The binder covered a largely helical surface on a phosphoesterase from Planctomycetota. Acidic and amide side chains lay there alongside a tyrosine, exposed leucines and a short loop built of alanine, glycine and isoleucine.

Target sequence: MQLAVRLFTRHYARVKLGILSDSHGRHERTNKAVQLLLANGASELAHCGDIETEQVIDQLAGITAHLVFGNCDPDWRVLSRYALGLGVLVQHPLARFECGGRAFAMTHGHDSDCVAAALKEGVDYLLHGHTHVCRDERHGATRIINPGALHRASEFTVALLDTDSDELQFLVVA

Starting binder, a three-helix miniprotein of 66 residues: MDDDELSQEIPRLMRKVYRKLGGEPSEEEKEKFKKEVEELEEKAKKSSNIFIKRAMKTLKKLYENL

Structure prediction before any mutation:
Amino acid sequence: MQLAVRLFTRHYARVKLGILSDSHGRHERTNKAVQLLLANGASELAHCGDIETEQVIDQLAGITAHLVFGNCDPDWRVLSRYALGLGVLVQHPLARFECGGRAFAMTHGHDSDCVAAALKEGVDYLLHGHTHVCRDERHGATRIINPGALHRASEFTVALLDTDSDELQFLVVA
Amino acid sequence: MDDDELSQEIPRLMRKVYRKLGGEPSEEEKEKFKKEVEELEEKAKKSSNIFIKRAMKTLKKLYENL
Repeated sequence: MQLAVRLFTRHYARVKLGILSDSHGRHERTNKAVQLLLANGASELAHCGDIETEQVIDQLAGITAHLVFGNCDPDWRVLSRYALGLGVLVQHPLARFECGGRAFAMTHGHDSDCVAAALKEGVDYLLHGHTHVCRDERHGATRIINPGALHRASEFTVALLDTDSDELQFLVVA
Repeated sequence: MDDDELSQEIPRLMRKVYRKLGGEPSEEEKEKFKKEVEELEEKAKKSSNIFIKRAMKTLKKLYENL
């Protein structure tokens, strides 16, 4: 058995993606949210924007994490430089990435043109925030997910996506 | 130092070290950061908290780039 063959077949390894959004500077709650996602098996993270502070970005350190900025991030270029310095993967205002062999687009959701552009690309998943309301809908072959919010919501939530089975869970953050 | 304190102190030092990246910190400044990193690392070895372990790795990478 060749080592190279085993290496290539493993690039589609099962990944659970932890999805969170709308921290609005609440770095302690964001920390609890990330810990909850990791405890439930997440190995990558996606934050859909409205970060506001470097302290929220700190909670994404040391793991593969994707980040966009939202409408409450007016100084996003400063925050982006910090996030990139910590190794966080920033693509603003629209992120495109692969996770577990699935194609993702992510945008905050306040810019309807970005949302429309992402849907036209035909990705497997479109991730967004902004509304502070959990969402799990299908639009053609694309699944649209909003994990809810970590601020100004009746319940604070995150989402855990199993990229192999397509199972999605919403988890309540205390 | 407990996990709650480490969860605050490690990111605080990450931000301090980050502010010096791309500059030319003095050997005295680098030695001060080294001591702080080593002290936090020693305390973090006692923790099983995944965030503390991840943040500590990130802090060490930042320091190595000074």

The structures and effects described here were all computed, and none was confirmed by experiment.

In the starting complex, the binder's first helix lay across Glu54, Gln55, Asp58, Arg81 and Tyr82 of the target. Its third helix met the target's Leu38, Gln59, Leu86 and the loop from Ala61 to Ile63. Each mutant carried one new substitution and was compared with the best design so far, initially the starting binder.

## Mutant 1: Y18W

Tyr18, in the binder's first helix, packed against the target's Tyr82 and hydrogen-bonded to the backbone of its Arg81. With Y18W, the predicted interaction lost strength against the starting design. Tryptophan still lay against Tyr82, but the hydrogen bond was gone, which suggested that the tyrosine hydroxyl supplied something a larger ring could not.

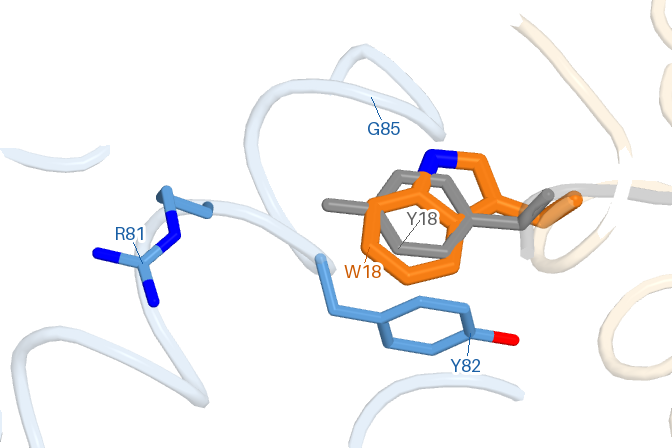
Y18W beside the target's Arg81, Tyr82 and Gly85, with the old side chain in gray, the new one in orange and target residues in blue. Only one of the repeated predictions is pictured each time, with dashes for its possible hydrogen bonds; the text counts only contacts that most of the models share.

## Mutant 2: R15G

Arg15, also in the first helix, formed a salt bridge with the target's Asp58 and rested on its Gln55 and Tyr82. R15G brought a steep decline in predicted affinity. The mutant could not be placed reliably on the target. Glycine removed both the charge and the packing surface, and may also have loosened the helix.

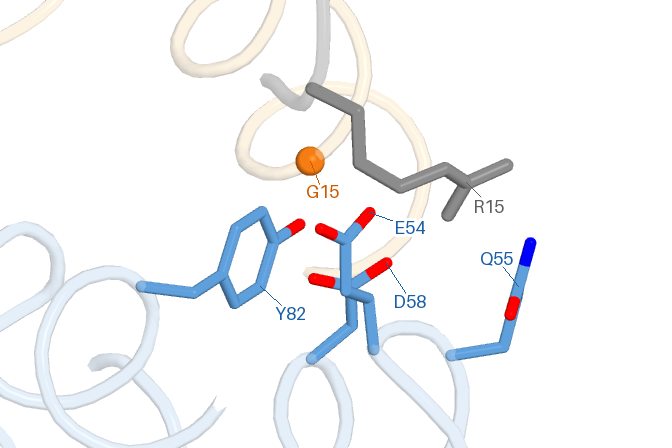
R15G with the target's Glu54, Gln55, Asp58 and Tyr82.

## Mutant 3: R15Q

R15Q replaced the same arginine, the partner of the target's Asp58, with a shorter, neutral polar residue. It was predicted to weaken binding greatly, and the position of the binder was again uncertain. Since glutamine suits a helix well, the two results together pointed to arginine's charge and reach as the missing properties.

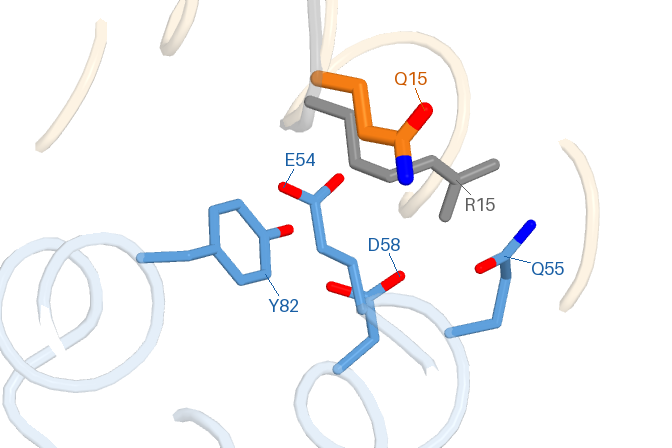
R15Q laid onto the earlier design's pose, near the target's Glu54, Gln55, Asp58 and Tyr82.

## Mutant 4: F51G

Phe51, near the start of the binder's third helix, packed against the target's Gln59. The binder with F51G was a much weaker candidate in the predictions, and no dependable complex emerged. A flat ring can lie closely against a glutamine side chain, and deleting it probably left a gap in the interface.

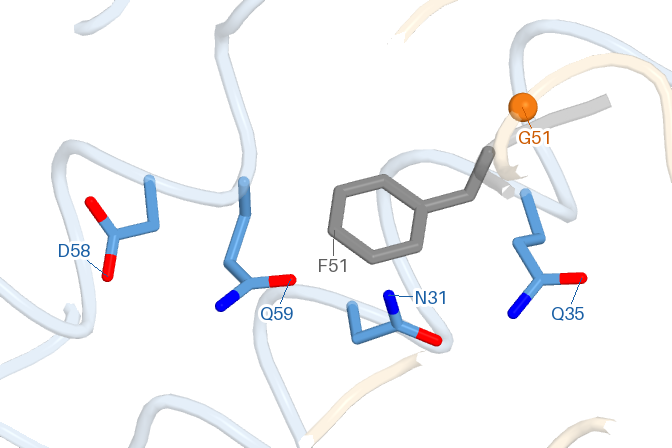
F51G laid onto the earlier design's pose, near the target's Asn31, Gln35, Asp58 and Gln59.

## Mutant 5: I50L

Ile50, in the third helix, only grazed the target's Leu38. Relative to the starting design, I50L made the modelled interaction stronger, and the substitution was carried forward. The leucine held no consistent contact with the target in this mutant, so the contacts did not explain the gain. Leucine's greater preference for helices may have helped.

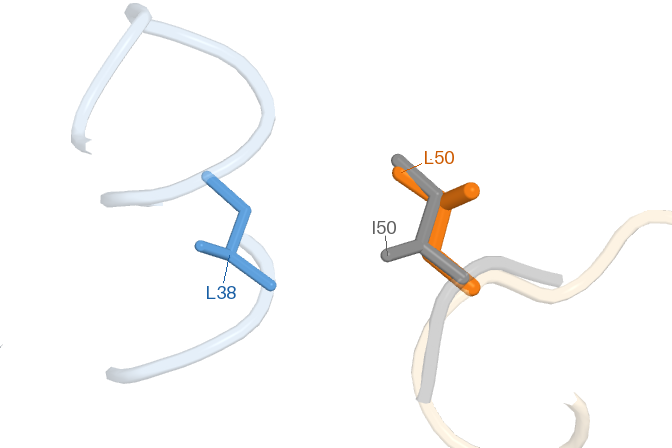
I50L beside the target's Leu38.

## Mutant 6: S7I

Ser7, early in the binder's first helix, had no lasting contact with the target. The predicted interaction of the S7I mutant gained strength over the best design so far, and Ile7 was kept along with Leu50. The new side chain brushed the target's Asn31. So light a contact was a weak explanation, although isoleucine's compact, branched shape may have suited this edge of the site.

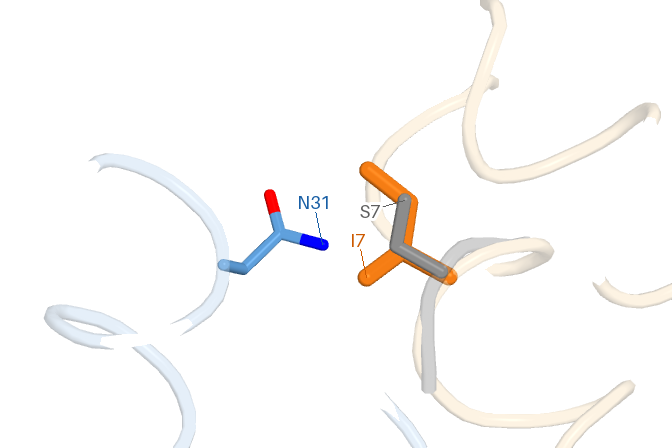
S7I beside the target's Asn31.

## Mutant 7: P11K

Pro11, within the first helix, packed against the target's Asp58. Predicted affinity fell sharply with P11K, and the binder had no well-defined position. A lysine might have been expected to pair with the aspartate, but that residue already had the binder's Arg15 as a partner. The long side chain probably fitted poorly where a compact ring had been.

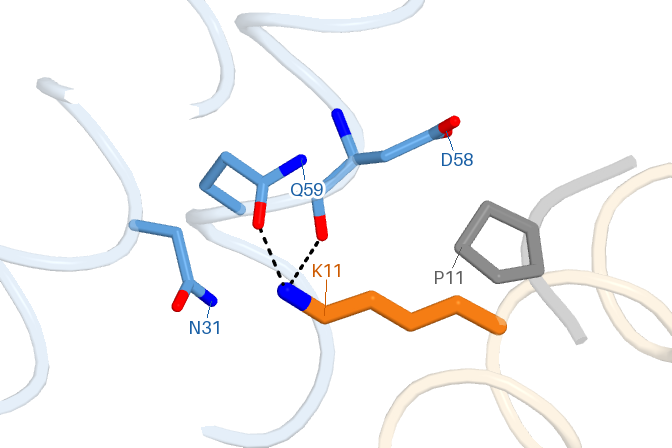
P11K with the target's Asn31, Asp58 and Gln59.

## Mutant 8: T58L

The binder's Thr58, in the third helix, packed against the target's Ala61 and Leu86 and hydrogen-bonded to the backbone of its Gly62. T58L was predicted to weaken binding severely. No reliable arrangement of the two proteins resulted. Although these neighbours were nonpolar, the target's loop lay close, and leucine was probably too large for the space.

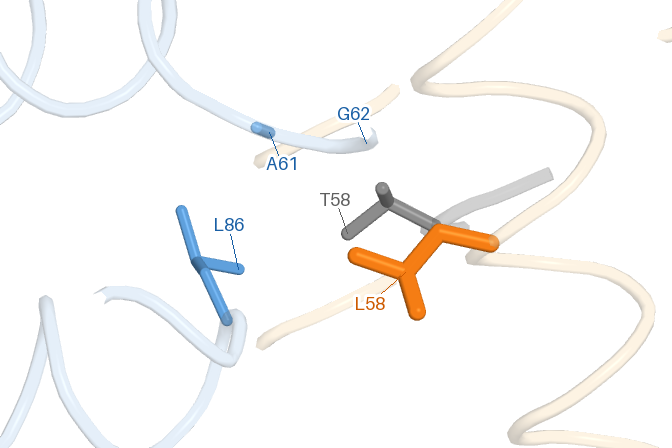
T58L with the target's Ala61, Gly62 and Leu86.

## Mutant 9: T58A

T58A reduced the same threonine, lying against the target's Ala61, Gly62 and Leu86, to a methyl side chain. This binder was a stronger predicted candidate than the best design so far and replaced it, now carrying Ile7, Leu50 and Ala58.

Alanine retained only the packing against Ala61, and the binder's Met14 also lost a contact with the target's Leu86. The threonine's hydrogen bond was therefore dispensable. A small, helix-favoring residue may have let the third helix settle more comfortably against the loop.

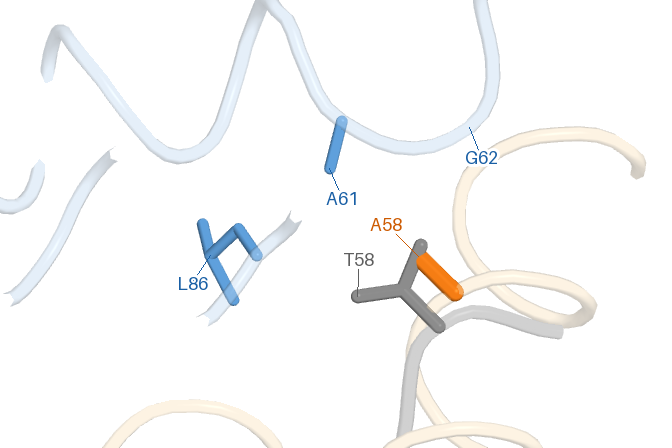
T58A with the target's Ala61, Gly62 and Leu86.

## Mutant 10: E39F

Glu39 lay in the binder's second helix, out of contact with the target. Relative to the best design so far, E39F made the predicted interaction neither stronger nor weaker, and it was not retained. The phenylalanine also found no partner, presumably because this position was too far from the interface.

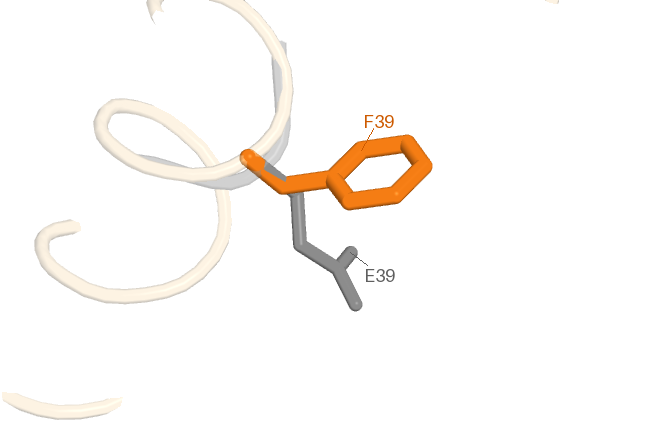
E39F, with no target residue close enough to be drawn.

## Mutant 11: A55H

Ala55, in the third helix, made only slight contact with the target's Ala61. The modelled interaction of the A55H mutant lost much of its strength against the best design so far, and the binder could not be docked with confidence. An imidazole ring probably crowded the loop. The faintness of the original contact evidently did not imply room to spare.

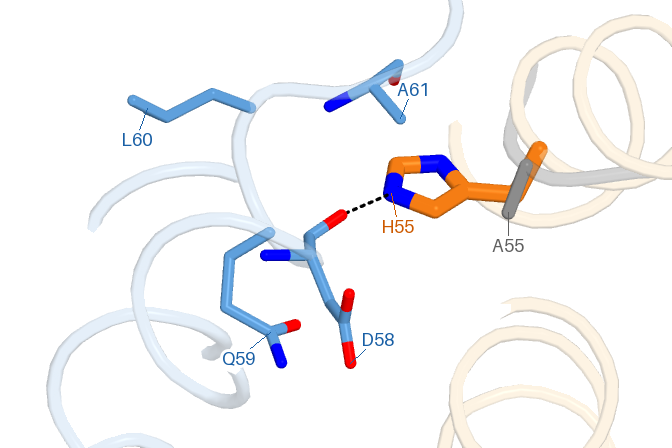
A55H with the target's Asp58, Gln59, Leu60 and Ala61.

## Mutant 12: K43E

Lys43, in the second helix, did not engage the target. With K43E, predicted affinity showed no real departure from the best design so far, which stayed as it was. The glutamate made no contact either, so the reversed charge was probably too remote to matter.

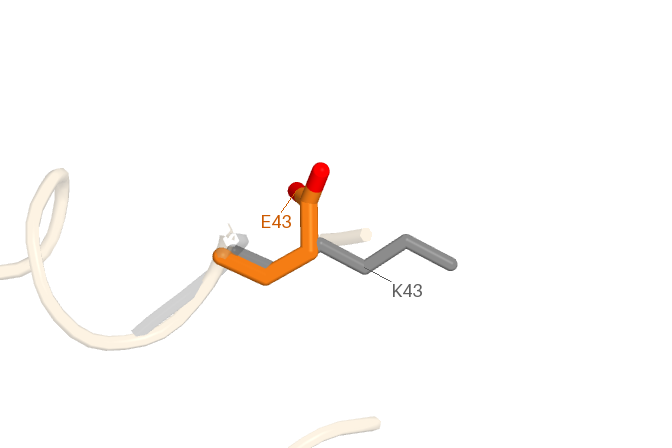
K43E, with no target residue near enough to be shown.

## Mutant 13: N49K

Asn49, in the loop leading into the binder's third helix, hydrogen-bonded to the target's Gln35. N49K was predicted to weaken binding by a wide margin.

Lysine made no persistent contact, and the rest of the interface shifted. The binder's Tyr18 gained packing against Arg81 and a hydrogen bond to the backbone of Tyr82, and its Arg54 gained one to the backbone of Gln59, while its Arg15 lost packing against Asp58. The added contacts did not compensate, which suggested that the short amide pairing had helped to position the binder.

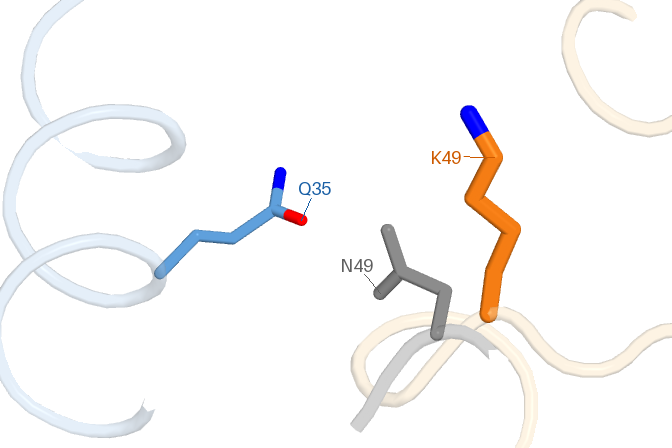
N49K beside the target's Gln35.

## Mutant 14: L62Q

Leu62, late in the third helix, packed against the target's Leu86. In the predictions, the binder with L62Q was a far weaker candidate than the best design so far. Glutamine scarcely reached Leu86, and the binder's Tyr18 lost its hydrogen bond to the target's Arg81, although Phe51 gained packing against Gln35. A polar amide was probably a poor cover for the exposed leucine.

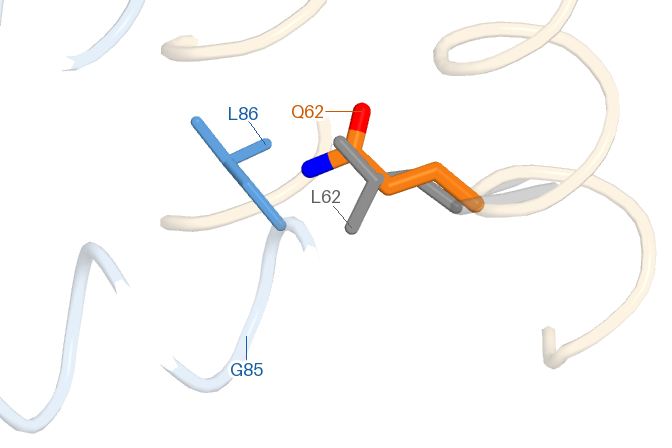
L62Q with the target's Gly85 and Leu86.

## Mutant 15: A58Y

The binder's Ala58 rested on the target's Ala61. Relative to the best design so far, A58Y made the predicted interaction much weaker, leaving the placement of the binder in doubt. As with leucine at this position, the likely cause was excess bulk against the target's loop.

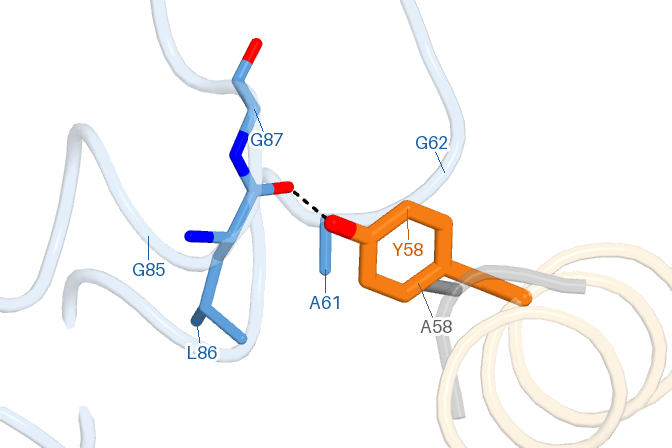
A58Y with the target's Ala61, Gly62, Gly85, Leu86 and Gly87.

## Mutant 16: A58G

A58G removed the methyl group that lay on the target's Ala61. The predicted interaction lost a great deal of strength against the best design so far. Glycine only skimmed Ala61 and Gly62, while the binder's Phe51 picked up a contact with the target's Gln35. Smallness alone was thus insufficient: alanine probably supplied just enough packing while keeping the helix firm.

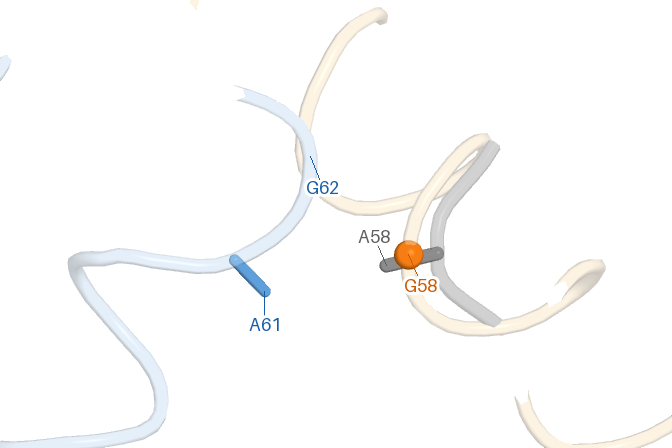
A58G with the target's Ala61 and Gly62.

## Mutant 17: I7L

In the best design so far, the binder's Ile7 lightly touched the target's Asn31 and Gln35. I7L produced a large decline in predicted affinity, with no trustworthy placement of the binder. Because the two residues are isomers, shape was a likelier cause than hydrophobicity. Isoleucine branches next to the backbone, and leucine one carbon farther out.

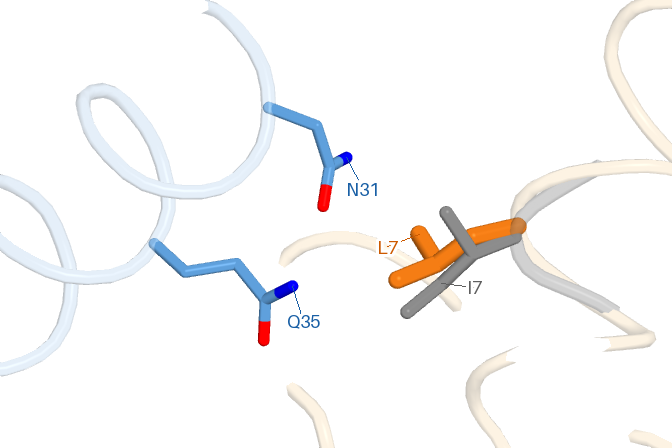
I7L laid onto the earlier design's pose, near the target's Asn31 and Gln35.

## Mutant 18: I7N

I7N put an amide in place of the isoleucine that bordered the target's Asn31 and Gln35. It was predicted to weaken binding substantially. Asparagine brushed the same two residues and formed no hydrogen bond with either, so the contacts did not account for the loss. Like serine and leucine, it lacked isoleucine's early branch, which may have been the useful feature.

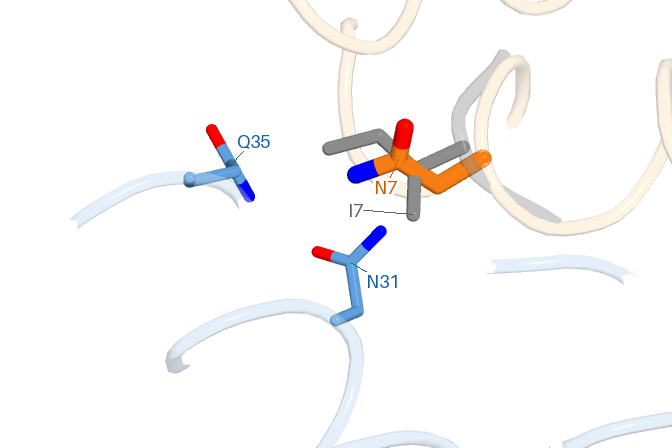
I7N with the target's Asn31 and Gln35.

## Mutant 19: F51M

F51M exchanged the binder's ring lying on the target's Gln59 for a flexible, nonpolar chain. The resulting binder was a much weaker predicted candidate than the best design so far, and its position on the target was unresolved. Taken with the glycine mutant, this suggested a need for a broad, rigid aromatic face.

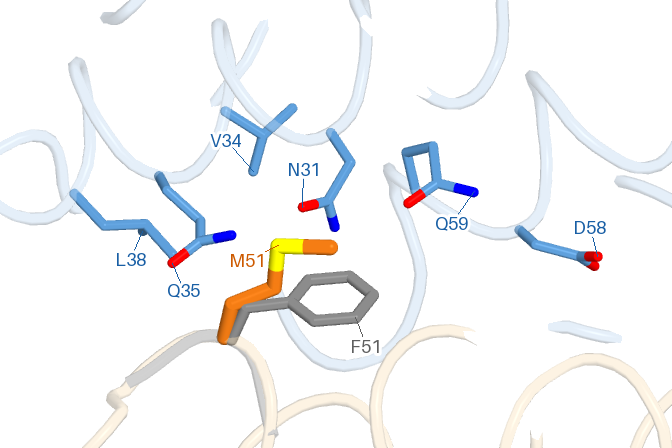
F51M laid onto the earlier design's pose, near the target's Asn31, Val34, Gln35, Leu38, Asp58 and Gln59.

## The final design

The best design overall was mutant 9, which combined I50L, S7I and T58A. It was predicted to bind far better than the starting design, and its interface was modelled with confidence.

Final sequence: MDDDELIQEIPRLMRKVYRKLGGEPSEEEKEKFKKEVEELEEKAKKSSNLFIKRAMKALKKLYENL

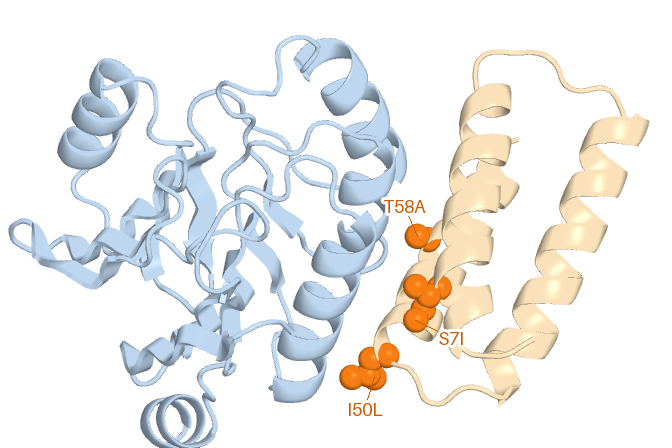
The whole final complex, with the target in pale blue, the binder in pale orange and the side chains that differ from the start as orange spheres.

## What the target wanted from a binder

On the binder's first helix, the predictions favored a long cationic arginine at position 15 to pair with the target's Asp58, and a compact proline at 11 against the same residue. They also favored tyrosine at 18, for its ring against Tyr82 and its hydrogen bond to the backbone of Arg81, and isoleucine at 7 beside Asn31 and Gln35.

On and just before the third helix, they favored a short amide at 49 for the target's Gln35 and an aromatic ring at 51 for Gln59. Leucine was preferred at 50, which packed against Leu38 in the final complex, and at 62, against Leu86. Alanine was preferred at both 55 and 58, facing Ala61.

Three further binder residues contributed contacts but were never varied. Met14 packed against the target's Asp58 and Ala61, Arg19 formed a salt bridge with Glu54, and Arg54 lay on Leu38, Gly62 and Ile63.

The predictions argued against bulk facing the target's loop, glycine at the contact positions tested, lysine at 11 or 49, and a polar residue against Leu86. Even seemingly conservative exchanges at 7, 18 and 51 were unfavorable, while the two substitutions in the second helix made no appreciable difference.